Mutating a minibinder against a Nocardioides MBL fold metallo-hydrolase

The starting design is a 66-residue minibinder that lays one strand alongside a strand of its target, an MBL fold metallo-hydrolase from Nocardioides. Nothing here is measured: all structures and outcomes are computed predictions.

Target sequence, possibly one domain of the protein: MAGATRVDHAVVSGTFSLDGETFEVDNNIWVIGDDEECVVIDAPHSVEAILEVVAGRRVKAILLTHAHDDHCRMAPALREAVNEGGGAPIMLHPDDRPLWELTHGDAETGQYLWDLDLLDGWELGVGGTTLRTLHTPGHAPGGCCFYAADLGCVFTGDTLFNGGPGATGRSFSDLPTLEASIRA

Starting design: MKLRVYLEDDGEPAYLDLEVEDGELISIKGYGEELSSAAFWFDEDFSEPEIESPRDIKYKRTERLD

Here is the predicted structure of the unmutated complex.
């Protein structure tokens, strides 16, 4: 029997640049699977750090919560590196194409494209659990969360939603405000 | 069933609006300036999540909306 379903986590540090300013940021990655296979949620900053968490497992897919630079920059390189170079599909909701293109340029070249569209309700089985994609547009038009009903767990990524009751604005001088201005 | 999960994210108010049907989450929306990447671990009632995040996200309370 394969091991129980597990969730592995790391914080990966790097930078995020906008309008000539550079900010240091920490991003979560989540790796869900069992002892033999997994999926990776988001691809920030460092392929090597992500591979350490993958720990040699077979990667079925690279799921992107959204396509801001600090979540998707390393996705093509990670695709090349996983499975001993055999690759895995990058999945992204297509409404984030404009964001993807800010990082990876015009998507006319195949090596810089994502591979499969994430759509609301789409499901992927991995390591004894099933992840359901929930399309959660707001901070990013293609933002997605991933729900593992068997685990009772939702992975929200860095998906910021629109303001609402209780939300307080900050000036555009901080990082969350800066991310919102990119989408405007 | 519709729920609002009130949070505090690094000292700022935030919340999640959940739609749950037949014991499964069918919709989630987040509200807040700095609600960032997290894993939310819900019990069967979706009443109080355990939260795993690099940010200081604290659960406050849950309110049934319907």
């Amino acid at each position: 029997m394969a091991g129980a379903t597990r969730v592995d986590h790391a914080v990966v540090s790097g930078t995020f640049s906008l309008d000539g300013e550079t900010f240091e940021v920490d991003n979560n990655i989540w790796v869900i699977g069992d002892d033999e296979e997994c999926v990776v949620i988001d691809a920030p900053h460092s392929v090597e750090a992500i591979l350490e968490v993958v720990a040699g497992r077979r990667v079925k897919a690279i799921l992107l919560t959204h396509a801001h630079d600090d979540h998707c920059r390393m996705a093509p390189a990670l695709r090349e590196a996983v499975n001993e170079g055999g690759g895995a599909p990058i999945m992204l909701h297509p409404d984030d194409r404009p964001l993807w293109e800010l990082t990876h340029g015009d998507a006319e070249t195949g090596q810089y494209l994502w591979d499969l569209d994430l759509l609301d309700g789409w499901e992927l089985g991995v390591g004894g659990t099933t992840l359901r994609t929930l399309h959660t547009p707001g901070h990013a038009p293609g933002g997605c969360c991933f729900y593992a009903a068997d685990l009772g767990c939702v992975f929200t990524g860095d998906t910021l939603f629109n303001g609402g009751p209780g939300a307080t604005g900050r000036s555009f001088s901080d990082l969350p405000t800066l991310e919102a201005s990119i989408r405007a | 069933m519709k729920l609002r999960v009130y949070l505090e994210d690094d000292g700022e108010p935030a919340y999640l609006d959940l739609e749950v049907e037949d014991g499964e989450l069918i919709s989630i929306k987040g509200y807040g300036e700095e609600l960032s990447s997290a894993a939310f671990w819900f019990d069967e009632d979706f009443s109080e999540p355990e939260i795993e995040s690099p940010r200081d996200i604290k659960y406050k309370r849950t309110e049934r909306l319907d």

The binder's Ala38, Phe40 and Phe42 pair backbone to backbone with the target's Thr156, Val154 and Gly152. Binder Leu25 rests against target Leu134, Tyr147 and Val154, and binder Ala39 against target Trp30 and Phe155. Each step mutates the working design, the best binder so far.

1. Does Arg4→Ser + Ile26→Val + Leu35→Tyr loosen the binder's hold on the target? No, the predicted hold is about the same, so the working design stays. Position 35 trades target Phe161 for Asp158 as the binder shifts. Position 4 still has no lasting contact, and position 26 still only grazes the target.

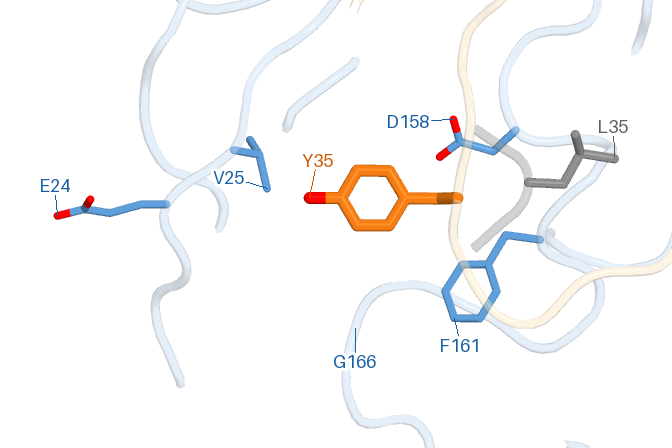
Leu35→Tyr near target Asp158 and Phe161, with the old binder laid onto the new pose, the old side chain gray, the new one orange and target residues blue. Each close-up shows one of several predicted models, with close polar atoms joined by dashes; some don't hold up in repeat predictions, and the text doesn't count them.

2. Does Leu35→Gln + Ser37→Asp + Pro54→Leu raise binding? It does in the prediction, and this becomes the working design. In a shifted pose, Gln35 leaves target Phe161 and hydrogen-bonds to the backbone of target Asp26. Asp37 adds a hydrogen bond to target Asn27, despite the like charges of target Asp42 and Asp158 nearby. Leu54 keeps proline's contacts with target Val11 and Asn28 and adds Asp26 and Asn27. Fuller engagement of this polar stretch may explain the gain, though no single mutation can be credited.

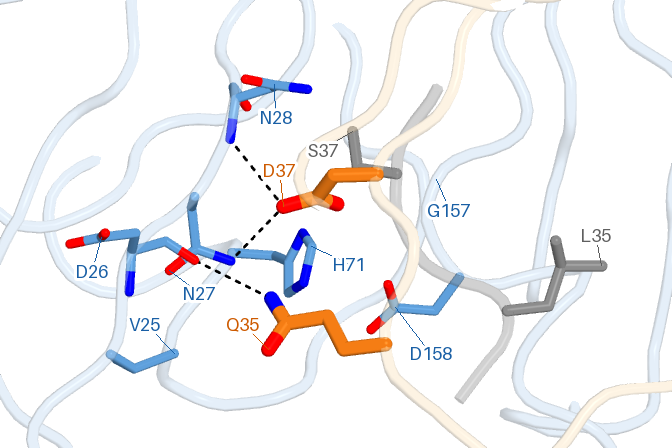
Ser37→Asp and Leu35→Gln with target Asp26, Asn27, Asn28 and Asp158.

3. After Ala38→Gln + Phe42→Tyr, does binding go down? Yes, predicted binding drops, and both mutations are discarded. Both positions keep their backbone pairing, and Gln38 adds a backbone bond to target Gly157. However, binder Ser36 loses its hydrogen bonds to target Gly157 and Asp158, which may be the cost.

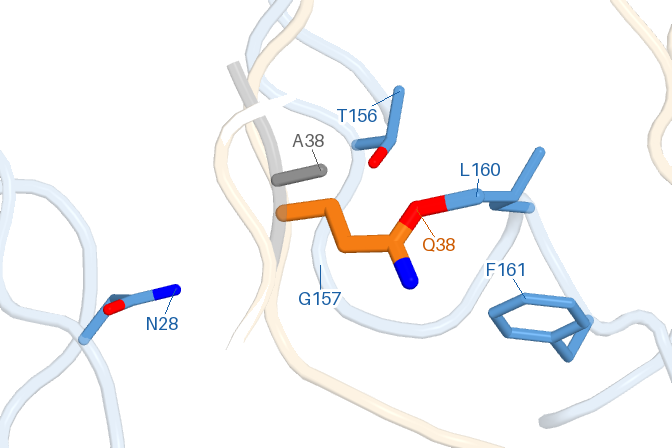
Ala38→Gln with target Thr156, Gly157 and Leu160.

4. Could Ala38→Lys + Phe40→Met + Phe42→Arg weaken the interaction? Yes, it is predicted to weaken greatly, so the working design stands. These positions previously paired with the target strand, and now the binder cannot be placed reliably. Charged side chains may suit that largely nonpolar surface poorly, but the mutations' effects cannot be separated.

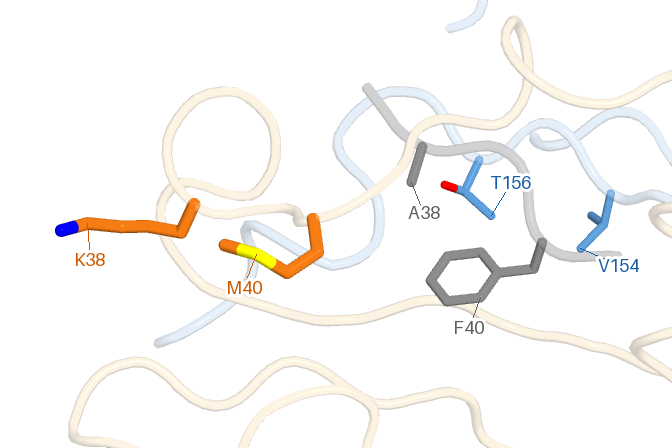
Phe40→Met and Ala38→Lys, laid onto the earlier pose, with target Val154 and Thr156.

5. Does Ala38→Leu + Glu52→Pro affect binding? It seems to: modelled binding weakens sharply, and neither mutation is kept. Leu38 gains contact with target Leu160, while Pro52 stays against target Trp30 but loses glutamate's hydrogen bond to target His9. The binder also moves. Proline may distort its strand, or leucine may be too bulky.

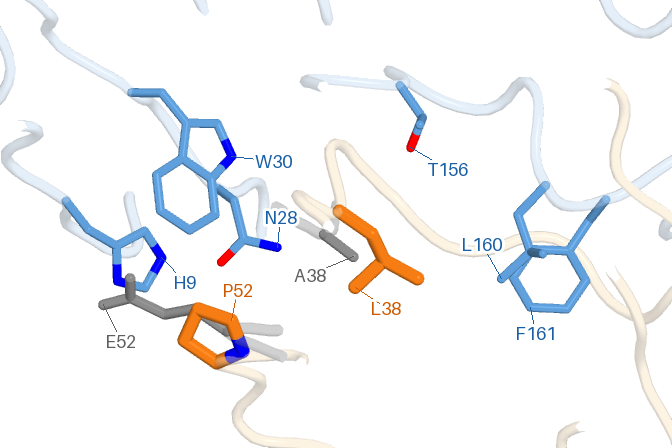
Ala38→Leu and Glu52→Pro with target His9, Trp30 and Leu160.

6. Does Phe40→Asn reduce how well the binder holds on? Yes, the predicted hold is much reduced, and Phe40 stays. Phenylalanine lies against target Thr156 while its backbone pairs with target Val154; with asparagine, no dependable arrangement emerges. This lone mutation suggests that the strand pairing needs support from a large nonpolar side chain.

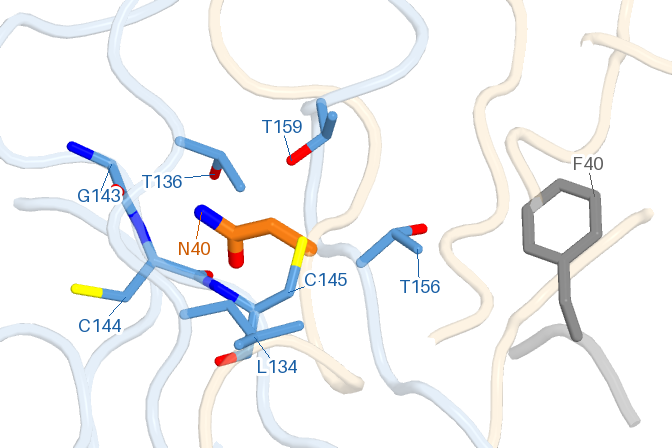
Phe40→Asn, laid onto the earlier pose, with target Leu134, Cys145 and Thr156.

7. Does Ile26→Arg + Glu33→Asp + Phe40→Asn raise binding? It doesn't; computed binding falls steeply, and the set is dropped. The binder's placement is again uncertain. Ile26 and Glu33 only skim the target beforehand, and Phe40→Asn is damaging enough alone, so little can be learned about its companions.

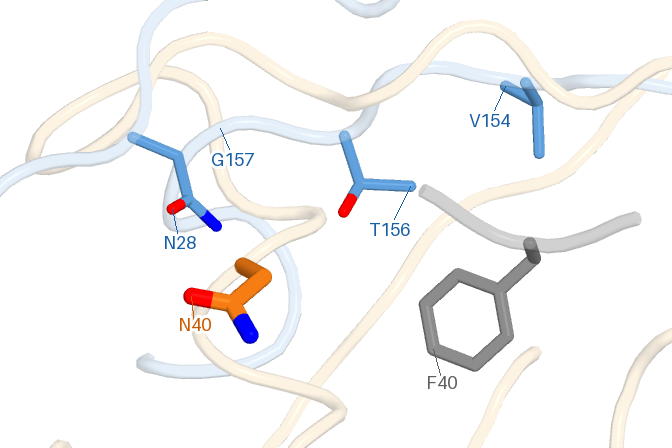
Phe40→Asn, laid onto the earlier pose, with target Val154, Thr156 and Gly157.

8. After Leu25→Asp, does binding go down? Yes, predicted binding goes far down, so Leu25 remains. Leucine nestles among target Leu134, Tyr147 and Val154, with backbone bonds to target Arg132 and Tyr147. Aspartate keeps none of this, the binder shifts, and its Glu24 loses a salt bridge to target Arg132. This greasy patch probably cannot compensate a charge for the water it would shed.

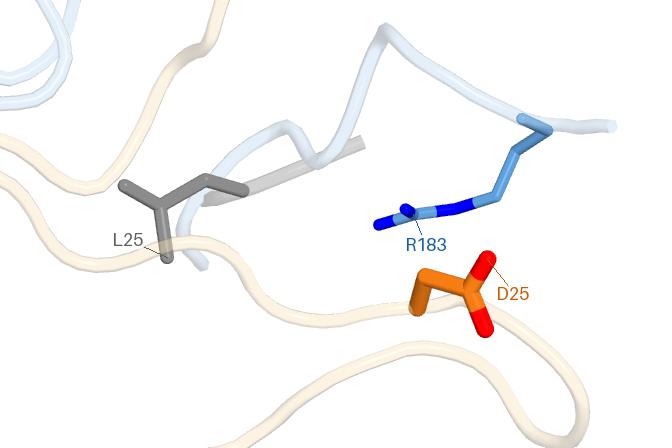
Leu25→Asp with target Arg183, the old binder laid onto the new pose.

9. Could Ala39→Tyr weaken the interaction? Yes, a large loss is expected, and alanine is retained. Tyrosine still meets target Trp30 and Phe155, even adding a hydrogen bond to Trp30 and contact with target Asn28. Yet binder Ser36 loses its bonds to target Gly157 and Asp158, and binder Asp37 swaps its bond to target Asn27 for one to Asn28. The ring plausibly crowds the neighbouring loop.

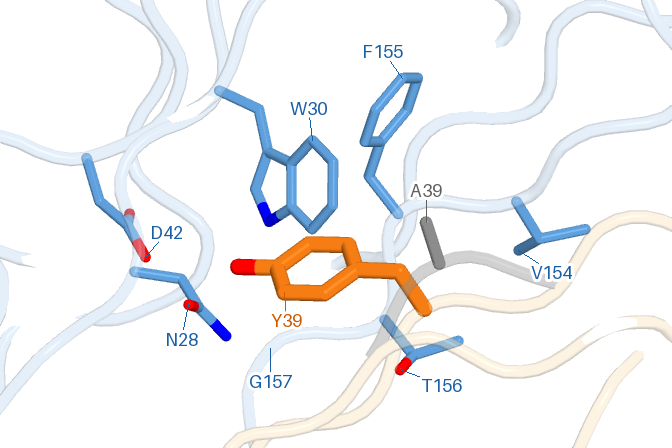
Ala39→Tyr with target Asn28, Trp30 and Phe155.

10. Does Glu33→Asp + Leu54→Phe affect binding? It seems to: predicted binding improves, and both mutations enter the working design. Where glutamate hardly reached the target, Asp33 hydrogen-bonds to the backbone of target Gly164. Phe54 covers the same residues as leucine and adds a backbone bond to target Asn28, which binder Ser53 now also bonds. Together these apparently outweigh losing the salt bridge from binder Glu24 to target Arg132.

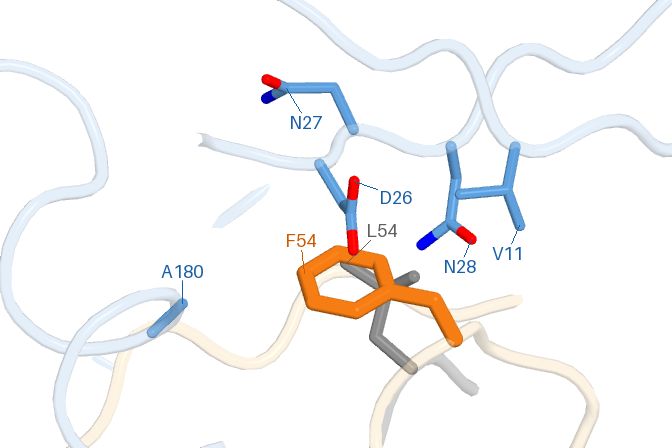
Leu54→Phe with target Val11, Asp26, Asn27 and Asn28.

11. Does Gly32→Val + Asp37→Leu + Glu52→Asp loosen the hold? Yes, the modelled hold is far weaker, and the working design is unchanged. Val32 touches target Leu160 but forfeits glycine's backbone bonds to target Leu160, Asn162 and Gly164. The shorter Asp52 no longer reaches target His9. Leu37 gains nonpolar contacts with target Trp30, Ile41 and Phe155, but these seemingly cannot make up for the lost hydrogen bonds.

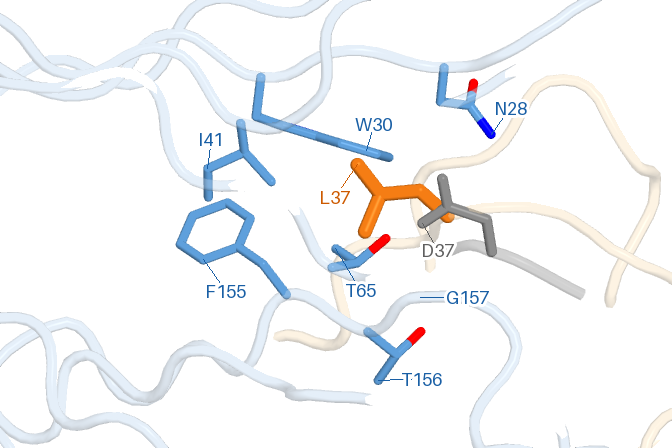
Asp37→Leu with target Asn28, Trp30, Ile41 and Phe155.

12. Does Phe46→Leu + Phe54→Trp raise binding? It doesn't; it lowers predicted binding, and neither is carried forward. Position 46 only brushes target Tyr147 either way. Trp54 gains a hydrogen bond to the backbone of target Asp26 but no longer lies against target Asn28. The larger ring may fit less well, or Phe46 may matter to the binder's own fold.

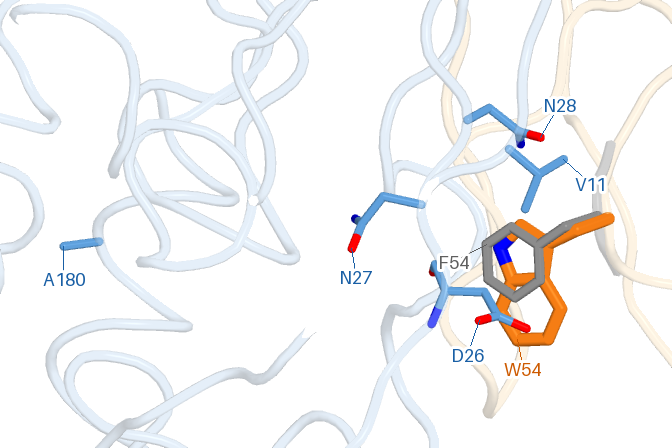
Phe54→Trp with target Val11, Asp26, Asn27 and Asn28.

13. After Glu34→Ser + Asp37→Phe, does binding go down? Yes, computed binding drops a long way, and the pair is set aside. Ser34 settles against target Phe161, which glutamate only grazed. Phe37 removes the like-charge pairing with target Asp42 and Asp158, but also the hydrogen bond to target Gly157. Binder Leu7 and Ile28 lose nonpolar contacts too, suggesting a wider disturbance.

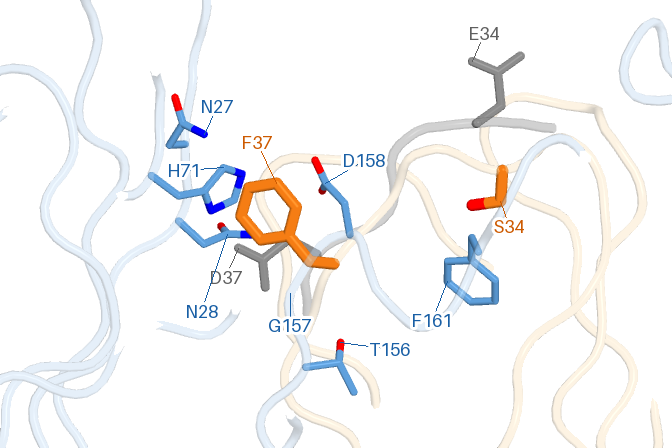
Asp37→Phe and Glu34→Ser with target Asn28, Gly157, Asp158 and Phe161.

14. Could Tyr31→Asn + Arg55→Leu weaken the interaction? Yes, the prediction is much weaker, so the working design stands. Position 31 is marginal to the interface before and after, and position 55 has no stable contact, so their own contacts do not explain this. The effect may be indirect: the binder shifts, and its Ile28, Asp37 and Ser53 lose interactions with the target.

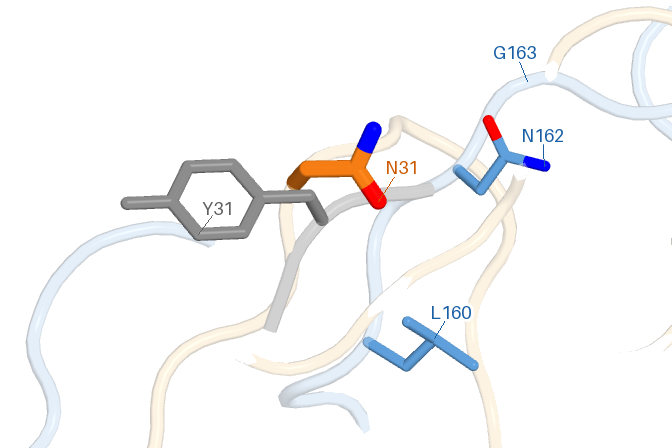
Tyr31→Asn with target Leu160, Asn162 and Gly163.

15. Does Tyr31→His affect binding? It doesn't appear to: predicted binding is about level, and Tyr31 stays. Histidine gives up tyrosine's faint contact with the target loop around Leu160, which suggests that contact matters little. Binder Glu24 regains its salt bridge to target Arg132 without a clear net benefit.

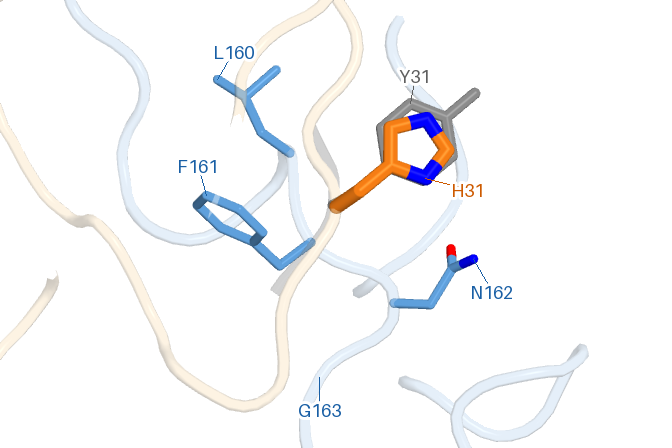
Tyr31→His with target Leu160, Phe161, Asn162 and Gly163.

16. Does Glu34→Ile reduce the binder's hold? No, the predicted hold becomes firmer, and this is the new working design. Glutamate scarcely meets target Leu160 and Phe161, whereas Ile34 bonds backbone to backbone with both. Binder Asp33 also takes over Gly32's backbone bond to target Leu160. Since the new bonds use the main chain, the branched side chain may help by favoring an extended loop shape.

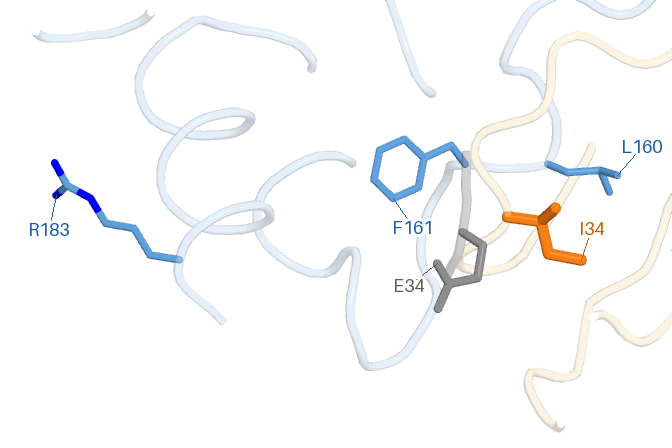
Glu34→Ile with target Leu160 and Phe161.

The best design overall comes from step 16 and carries Glu33→Asp + Glu34→Ile + Leu35→Gln + Ser37→Asp + Pro54→Phe. It is predicted to bind far better than the start, with a confidently modelled interface.

Final design: MKLRVYLEDDGEPAYLDLEVEDGELISIKGYGDIQSDAAFWFDEDFSEPEIESFRDIKYKRTERLD

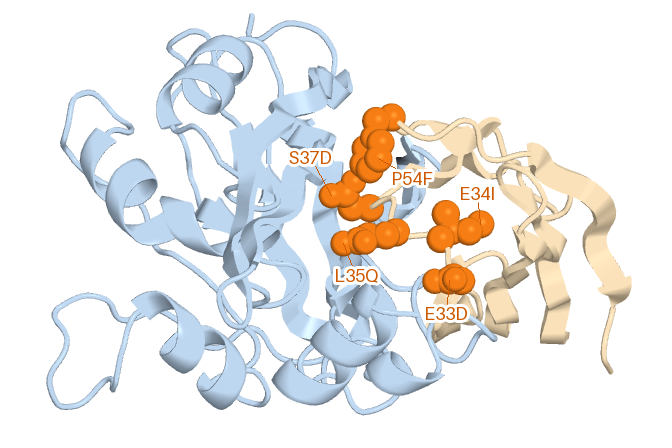
The whole final complex, with the target pale blue, the binder pale orange and side chains that differ from the start as orange spheres.

The predictions favor a binder whose residues 38 to 42 pair with the target from Gly152 to Thr156. Single mutations argue for a large nonpolar side chain at binder position 40, a small one at 39, and a nonpolar one at 25 against target Leu134, Tyr147 and Val154. They also favor isoleucine at 34, beside target Leu160 and Phe161.

Combined mutations give less certain support to the binder's small Gly32 and Ala38, its polar Asp33, Gln35 and Asp37, its Glu52 reaching target His9, and its Phe54 covering target Val11 and Asp26 to Asn28.

The clearest things to avoid in the binder are a negative charge at 25, a bulky ring at 39 and a small polar residue at 40. Larger residues at 38 and large nonpolar ones at 37 are also suspect. In these models, extra contact tends not to pay when it disrupts the hydrogen bonds of the binder's loop from 32 to 38.